The target is a SpoVG family protein from an unclassified Hydrogenobaculum.

Target sequence: MNVYIEKFYSFEVDYRNYRVLGYVDVKLENAVRLKYIKVLQNKLDNSVFLQMPTCKDSKKPFFELLDQNITEYIKQNVLKMLSENL

Starting binder sequence: QEEEEEEEEEEEEREEIESILTLFKFAANDLINGSNKSKKDKKYLLKELEKRFIKQFSKRFSKKNKKYVKRQFKKIIEKVLENQ

This is the structural model for those sequences.
């Protein structure tokens, strides 16, 4: 599956035990655009994870990435982008 | 050809502005929900977030669009604080 990182908006916001590192937009198979994927860092162990946009009322995500390889690919590319700004 | 390139650049800037405004809403809500501070302190934090967004994301916008974006940030701050 072709996954393209269209844009990463890097900025940090503290949120309880997490740190928001930014938001990323991706395009899948040149056919589906997923916007506003939140990139979070756990302050305790520094691990990075993704959170999909959620419905305010139900708190359920509007969409989910079922293939964890896609999630990992996005995370690794975002981490590379963050390190390259140095 | 030059007019077509200018129109594409303006359209891209408009799309970028919509993304930045949406992200500001998300960041503002995250900042407030992660804090037990007073309404006055929350307002201060949101104004500091606004400064960061302007510095980091709006540098390349036209003067007209910078003014529009700043006005929209202030509206978002008011709405986020009102929903407290």
């Amino acid at each position: 599956m072709n996954v393209y990182i269209e844009k990463f908006y890097s900025f940090e916001v503290d949120y309880r035990n997490y740190r928001v590192l930014g938001y990323v937009d991706v395009k899948l198979e040149n056919a589906v655009r997923l916007k506003y994927i939140k990139v979070l860092q756990n302050k305790l162990d520094n691990s990075v994870f993704l959170q999909m946009p959620t419905c305010k009322d139900s708190k359920k995500p509007f969409f989910e990435l079922l293939d964890q390889n896609i999630t990992e690919y996005i995370k690794q590319n975002v981490l590379k982008m963050l390190s390259e700004n140095l | 050809q030059e007019e077509e390139e200018e129109e594409e650049e303006e359209e891209e800037e408009r799309e970028e502005i919509e993304s930045i405004l949406t992200l500001f809403k998300f960041a503002a809500n995250d900042l407030i929900n992660g804090s037990n501070k007073s309404k006055k302190d929350k307002k201060y934090l949101l104004k500091e977030l606004e400064k960061r967004f302007i510095k980091q994301f709006s540098k390349r916008f036209s003067k007209k669009n910078k003014k529009y974006v700043k006005r929209q940030f202030k509206k978002i701050i008011e709405k986020v604080l009102e929903n407290q």

All structures and binding effects described here come from computation, and none is an experimental measurement.

The first step, S19N/I20V/L49K, is predicted to impair binding severely. In the starting binder, I20 on helix 1 rests against target Y9, while its neighbour S19 and L49 on helix 2 only graze the target. The variant cannot be placed reliably, so there are no new contacts to show which substitution is responsible.

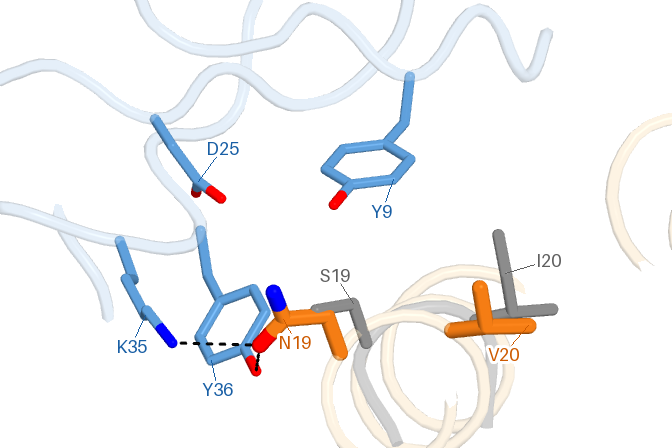
S19N and I20V near target Y9, K35 and Y36, with old side chains in gray, new ones in orange and target residues in blue. Throughout, dashed lines are the polar contacts of just the one model drawn; the text goes by what most predictions agree on, which may be fewer bonds.

I20V/A27K also gives a much poorer predicted binder, again without a dependable binding mode. Binder A27, on helix 1, lies just within reach of target V13 and Y23. A lysine here would probably bring positive charge toward target K38, although its effect cannot be separated from that of the valine.

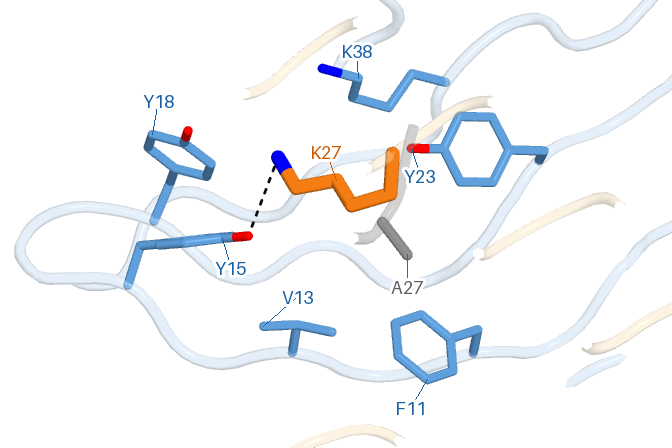
A27K with target F11, V13, Y15, Y23 and K38.

With L23I, the modelled interaction gets stronger. Binder L23 sits in helix 1 against target Y9, Y23 and Y36, and isoleucine keeps these partners while adding target F11. The branch close to its backbone seems to fit this aromatic patch better. Elsewhere, binder S19 gains a hydrogen bond to target K35, and binder D30 loses one to target Y23. This variant becomes the parent sequence.

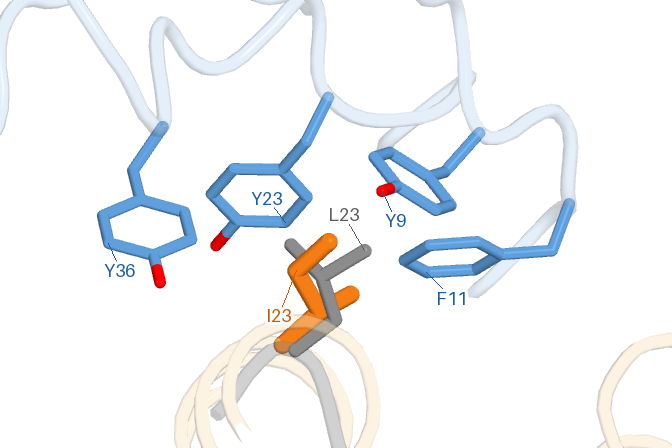
L23I among target Y9, F11, Y23 and Y36.

At the same position, I23K underperforms badly in silico. No trustworthy arrangement of the complex emerges. The likely reason is that a charged amine replaces a compact hydrocarbon among the target's aromatic rings, where it would be costly to shield from water.

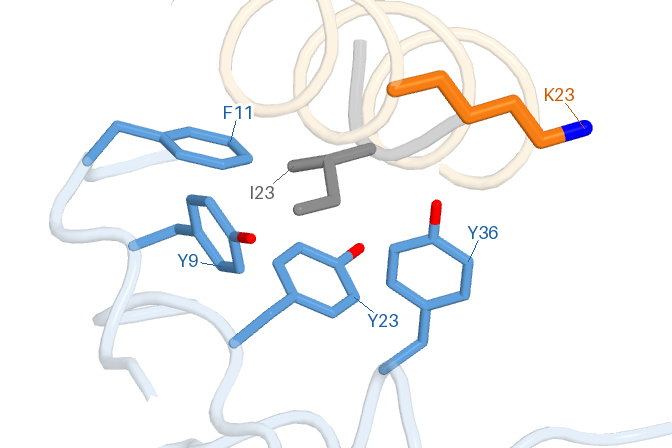
I23K among target Y9, F11, Y23 and Y36.

S19D/F26N/G34E leaves predicted binding essentially unchanged. Binder D19 forms salt bridges with target K7 and K35 and hydrogen bonds with Y9 and Y36, but comes close to the target's acidic D25. Binder N26 gives up the phenylalanine's packing against target Y36 and hydrogen-bonds to target Y23 and K38, while E34, in a binder loop, reaches target Y15 and Y18. Meanwhile, binder E16 loses its hold on target K7 and Y9. Gains and losses may cancel, and the parent sequence stays.

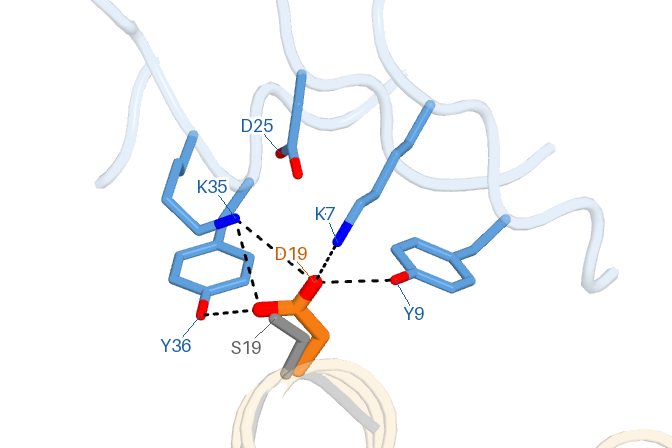
S19D with target K7, Y9, D25, K35 and Y36.

R52I/Q56R, both on helix 2, is predicted to improve binding. Binder R52 and Q56 hydrogen-bond to the backbone of target E12 and S10, respectively, whereas their replacements make only glancing contact with that stretch. Binder S19 settles against target Y9 as binder E16 leaves it. These contacts do not explain the gain, and neither substitution can be credited alone. Both enter the parent sequence.

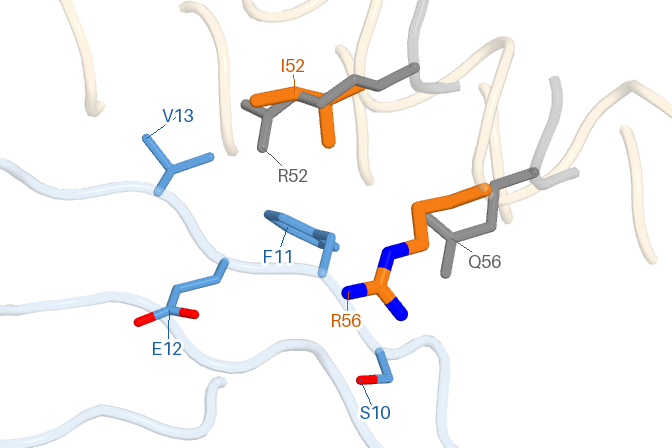
R52I and Q56R beside target S10, F11, E12 and V13.

I20N/F26Y is predicted to diminish binding sharply. Binder Y26 lies against target Y23 and Y36 just as the phenylalanine does, but N20 all but loses the isoleucine's contact with target Y9. A polar amide is a plausible misfit against that ring, though the added hydroxyl at position 26 may also carry a cost.

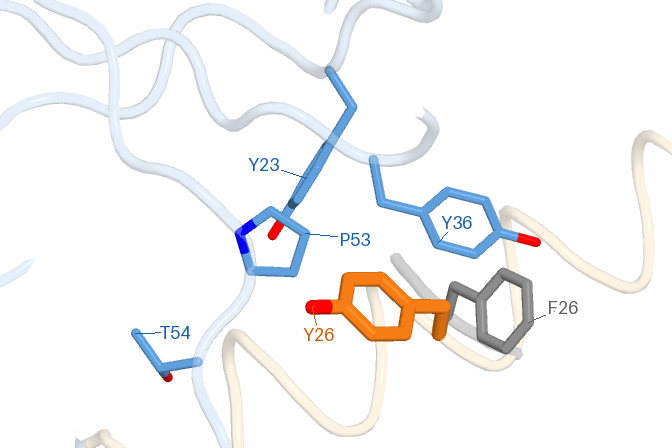
F26Y near target Y23, Y36, P53 and T54, with the old binder superposed on the new pose.

The modelled interaction also gets much weaker with I20L/F26Y/F57L. Binder Y26 again keeps its partners. However, L20 no longer holds target Y9, and L57 on helix 2 loses the phenylalanine's packing against target Y9 and F11. Both leucines are hydrophobic, which suggests that shape and reach matter too. Since this step shares F26Y with the previous one, the tyrosine remains a suspect.

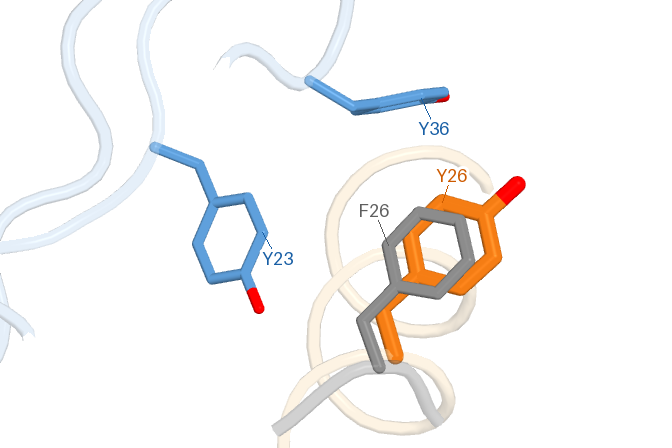
F26Y against target Y23 and Y36.

E16K makes a poorer predicted binder. In the parent sequence, E16 on helix 1 forms a salt bridge with target K7. The substitution puts a positive charge next to that lysine, and exchanging attraction for repulsion is the most direct explanation.

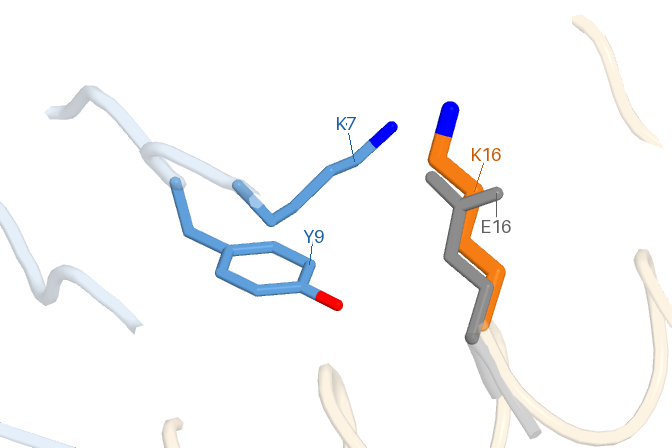
E16K beside target K7 and Y9.

E16L/S19H/I23M underperforms by a wide margin in silico. It removes the acid that pairs with target K7, puts a ring where the binder's small serine meets target Y9 and K35, and swaps the branched I23 for a flexible chain. Any of these could hurt, and the binder's placement is too uncertain to distinguish them.

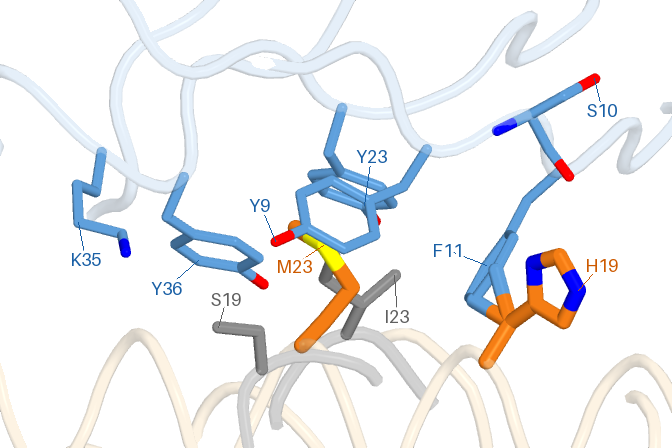
S19H and I23M with target Y9, F11, Y23, K35 and Y36.

I20V/A27E/L31M is predicted to boost binding. Binder A27 touches target F11, but E27 extends across target F11, V20 and Y23, hydrogen-bonds to target Y15 and Y23, and forms a salt bridge with target K38. Glutamate suits such a site, with methylenes for the nonpolar surface and a carboxylate for the hydroxyls and amine. Binder M31 lies against target Y15, where leucine only brushes V13 and D14, and binder V20 keeps the contact with target Y9. Binder S19 loses its hydrogen bond to target K35.

E27 is the most persuasive contributor, though it is not tested alone. Valine at binder position 20 is evidently tolerable here, which points toward its companion substitutions in the first two steps. All three substitutions join the parent sequence, in which R56 now packs against target S10 and F11 and hydrogen-bonds to both the backbone and side chain of S10.

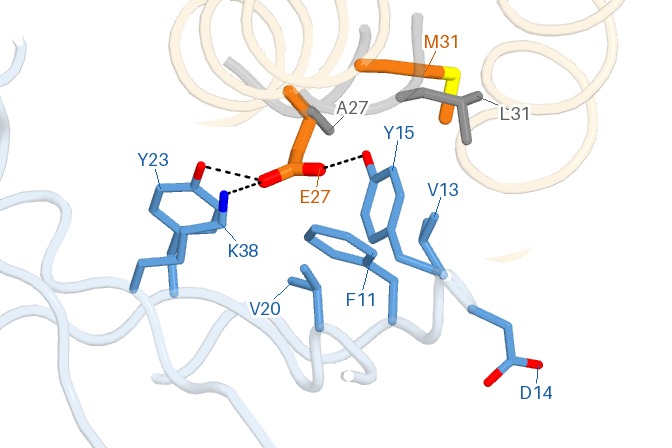
A27E and L31M with target F11, V13, Y15, V20, Y23 and K38.

Binding is predicted to suffer greatly with E16H, and the complex has no well-defined geometry. A mostly neutral histidine cannot replace the glutamate's salt bridge to target K7. That may be part of the cause, but it does not explain why the penalty exceeds that of the earlier charge reversal, made in a different parent sequence.

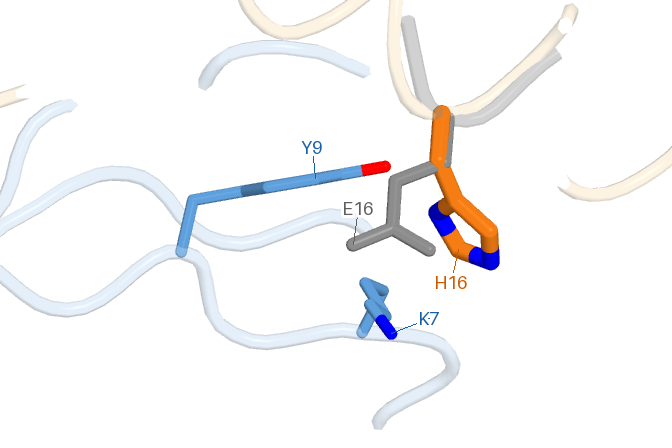
E16H near target K7 and Y9, with the variant superposed on the earlier design's pose.

E16D/R56H yields a far poorer predicted binder. Binder D16 still pairs with target K7, but H56 loses the arginine's contacts with target S10 and F11. The binder shifts, so that its F53 and F57 leave their aromatic partners and its F24 and F73 meet target F11 instead. Histidine may be too short to hold this strand, although the shorter acid could also contribute to the movement.

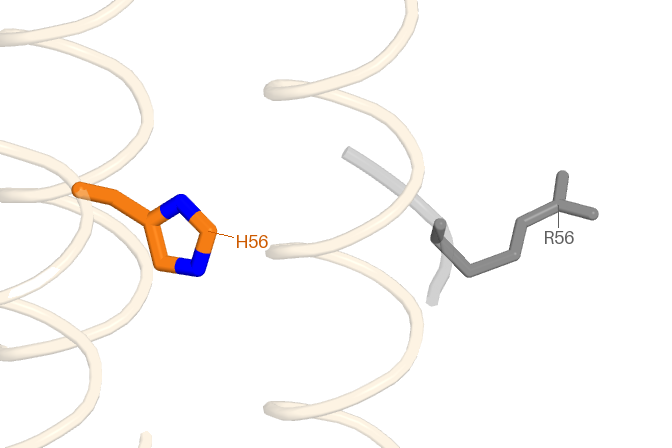
R56H with the old binder superposed on the new pose, and no target residue near enough to draw.

With E16F/E18D/M31Q, the modelled interaction gets weaker. Binder F16 packs against target Y9 at the expense of the salt bridge to K7. Binder D18 loses a marginal contact with target Y36, while Q31 stays against target Y15. Binder R56 also loses its bond to the side chain of target S10. The missing salt bridge fits the other results at position 16, but it is not isolated here.

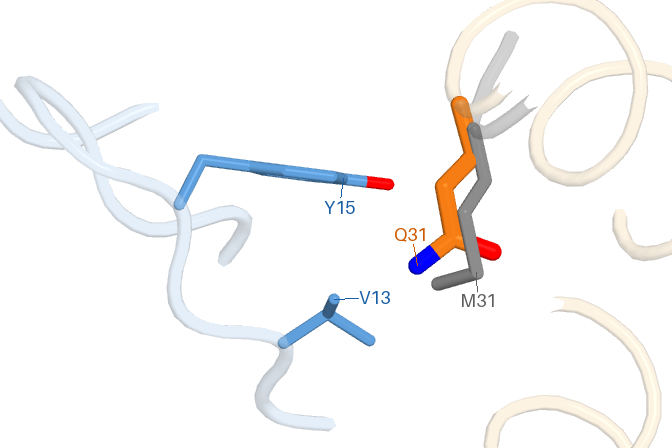
M31Q beside target V13 and Y15.

K79T makes no appreciable difference to predicted binding. The position is on binder helix 3, and neither side chain has a persistent contact with the target. The parent sequence is retained.

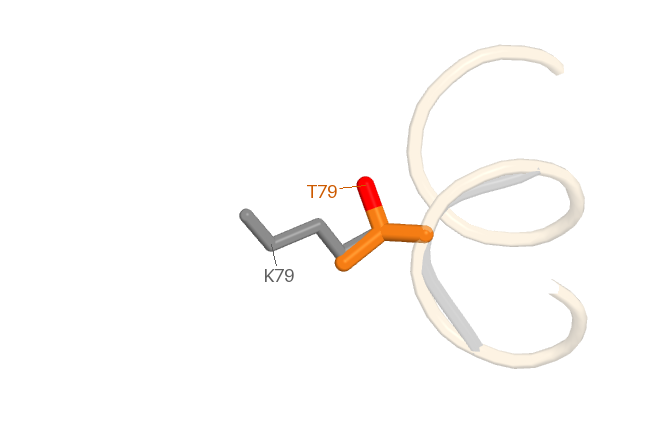
K79T, with no target residue close enough to show.

N33D/R56Q performs about as well in silico as the parent sequence. D33, in a binder loop, forms a salt bridge with target K59 where asparagine has no lasting partner. Binder Q56 keeps the hydrogen bond to the backbone of target S10 and the packing against F11, but loses the other contacts with S10. Either glutamine is adequate or the new salt bridge compensates. Neither substitution is kept.

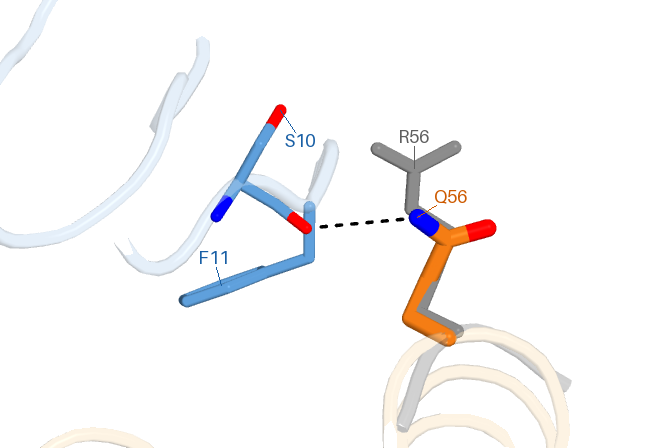
R56Q against target S10 and F11.

Predicted binding is much the same with E48R. This position on binder helix 2 engages the target with neither charge, which presumably explains why the reversal matters so little. The parent sequence keeps E48.

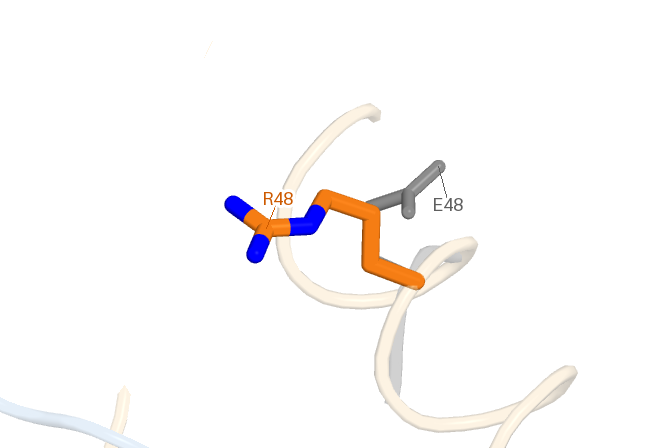
E48R, with no target residue within drawing distance.

T22I/M31W is predicted to impair binding markedly. Binder I22 lies against target Y36 as threonine does, W31 adds target V13 to the methionine's contact with Y15, and binder S19 gains a hydrogen bond to target Y36. Nothing in these contacts accounts for the loss. The bulky indole may fit poorly against this target loop, but the isoleucine cannot be excluded.

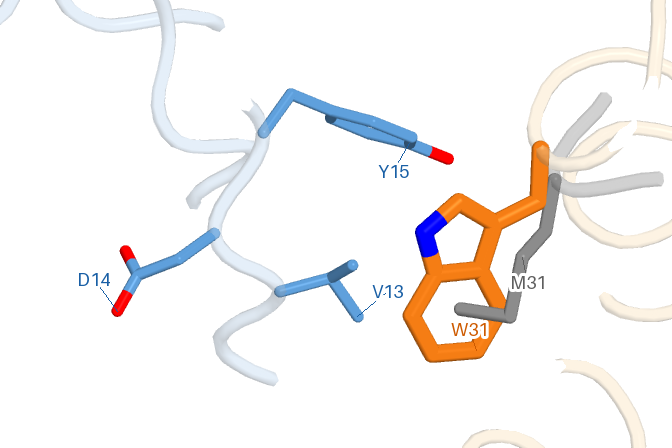
M31W beside target V13, D14 and Y15.

E27D is a far poorer predicted binder, and its position on the target is unresolved. Aspartate preserves the charge but is shorter by one methylene. It probably cannot span target F11, V20 and Y23 while reaching Y15 and K38, and it is also less favorable in a helix.

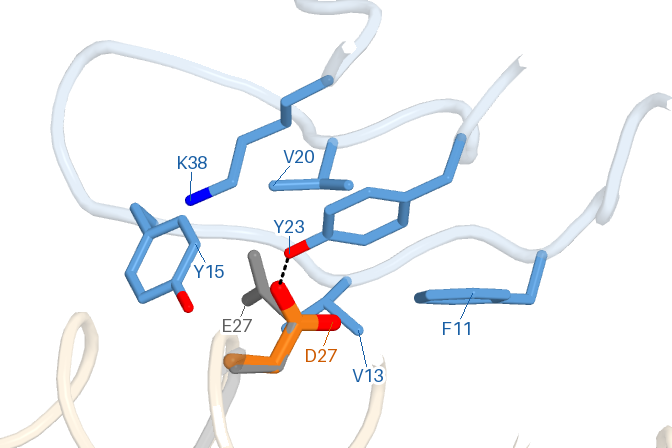
E27D among target F11, V13, Y15, V20, Y23 and K38.

The best design overall carries I20V/L23I/A27E/L31M/R52I/Q56R. It is a much better predicted binder than the starting sequence, and its interface is modelled with confidence.

Final binder sequence: QEEEEEEEEEEEEREEIESVLTIFKFEANDMINGSNKSKKDKKYLLKELEKIFIKRFSKRFSKKNKKYVKRQFKKIIEKVLENQ

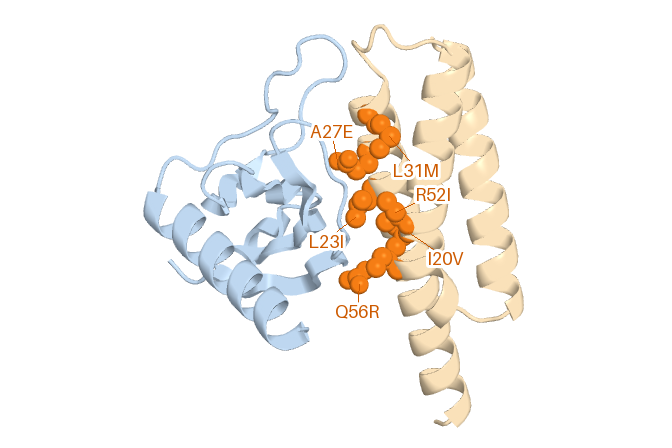
The whole final complex, with the target in pale blue, the binder in pale orange and side chains that differ from the start as orange spheres.

The predictions favor a binder whose helix 1 covers the target's aromatic patch of Y9, F11, Y23 and Y36. Isoleucine is the preferred side chain at binder position 23, flanked by valine or isoleucine at 20 and phenylalanine at 26. Binder S19 and T22 add small contacts with target Y9 and Y36, and M31 lies against target Y15. From helix 2, F53 and F57 cover target F11, with F57 also reaching Y9, while arginine or possibly glutamine at 56 bonds to the backbone of target S10.

Around this patch, the predictions favor acids facing the target's lysines: binder E16 for K7, and binder E27 and D30 for K38. At position 27, the length of glutamate appears to matter as well as its charge. The single substitutions to avoid are lysine or histidine at binder position 16, lysine at 23 and aspartate at 27. Lysine at 27, asparagine or leucine at 20, tyrosine at 26, tryptophan at 31, histidine at 56 and leucine at 57 are also suspect, though each is seen only in combination. Binder positions 48 and 79 lie outside the interface, and the substitutions tried there offer no predicted benefit.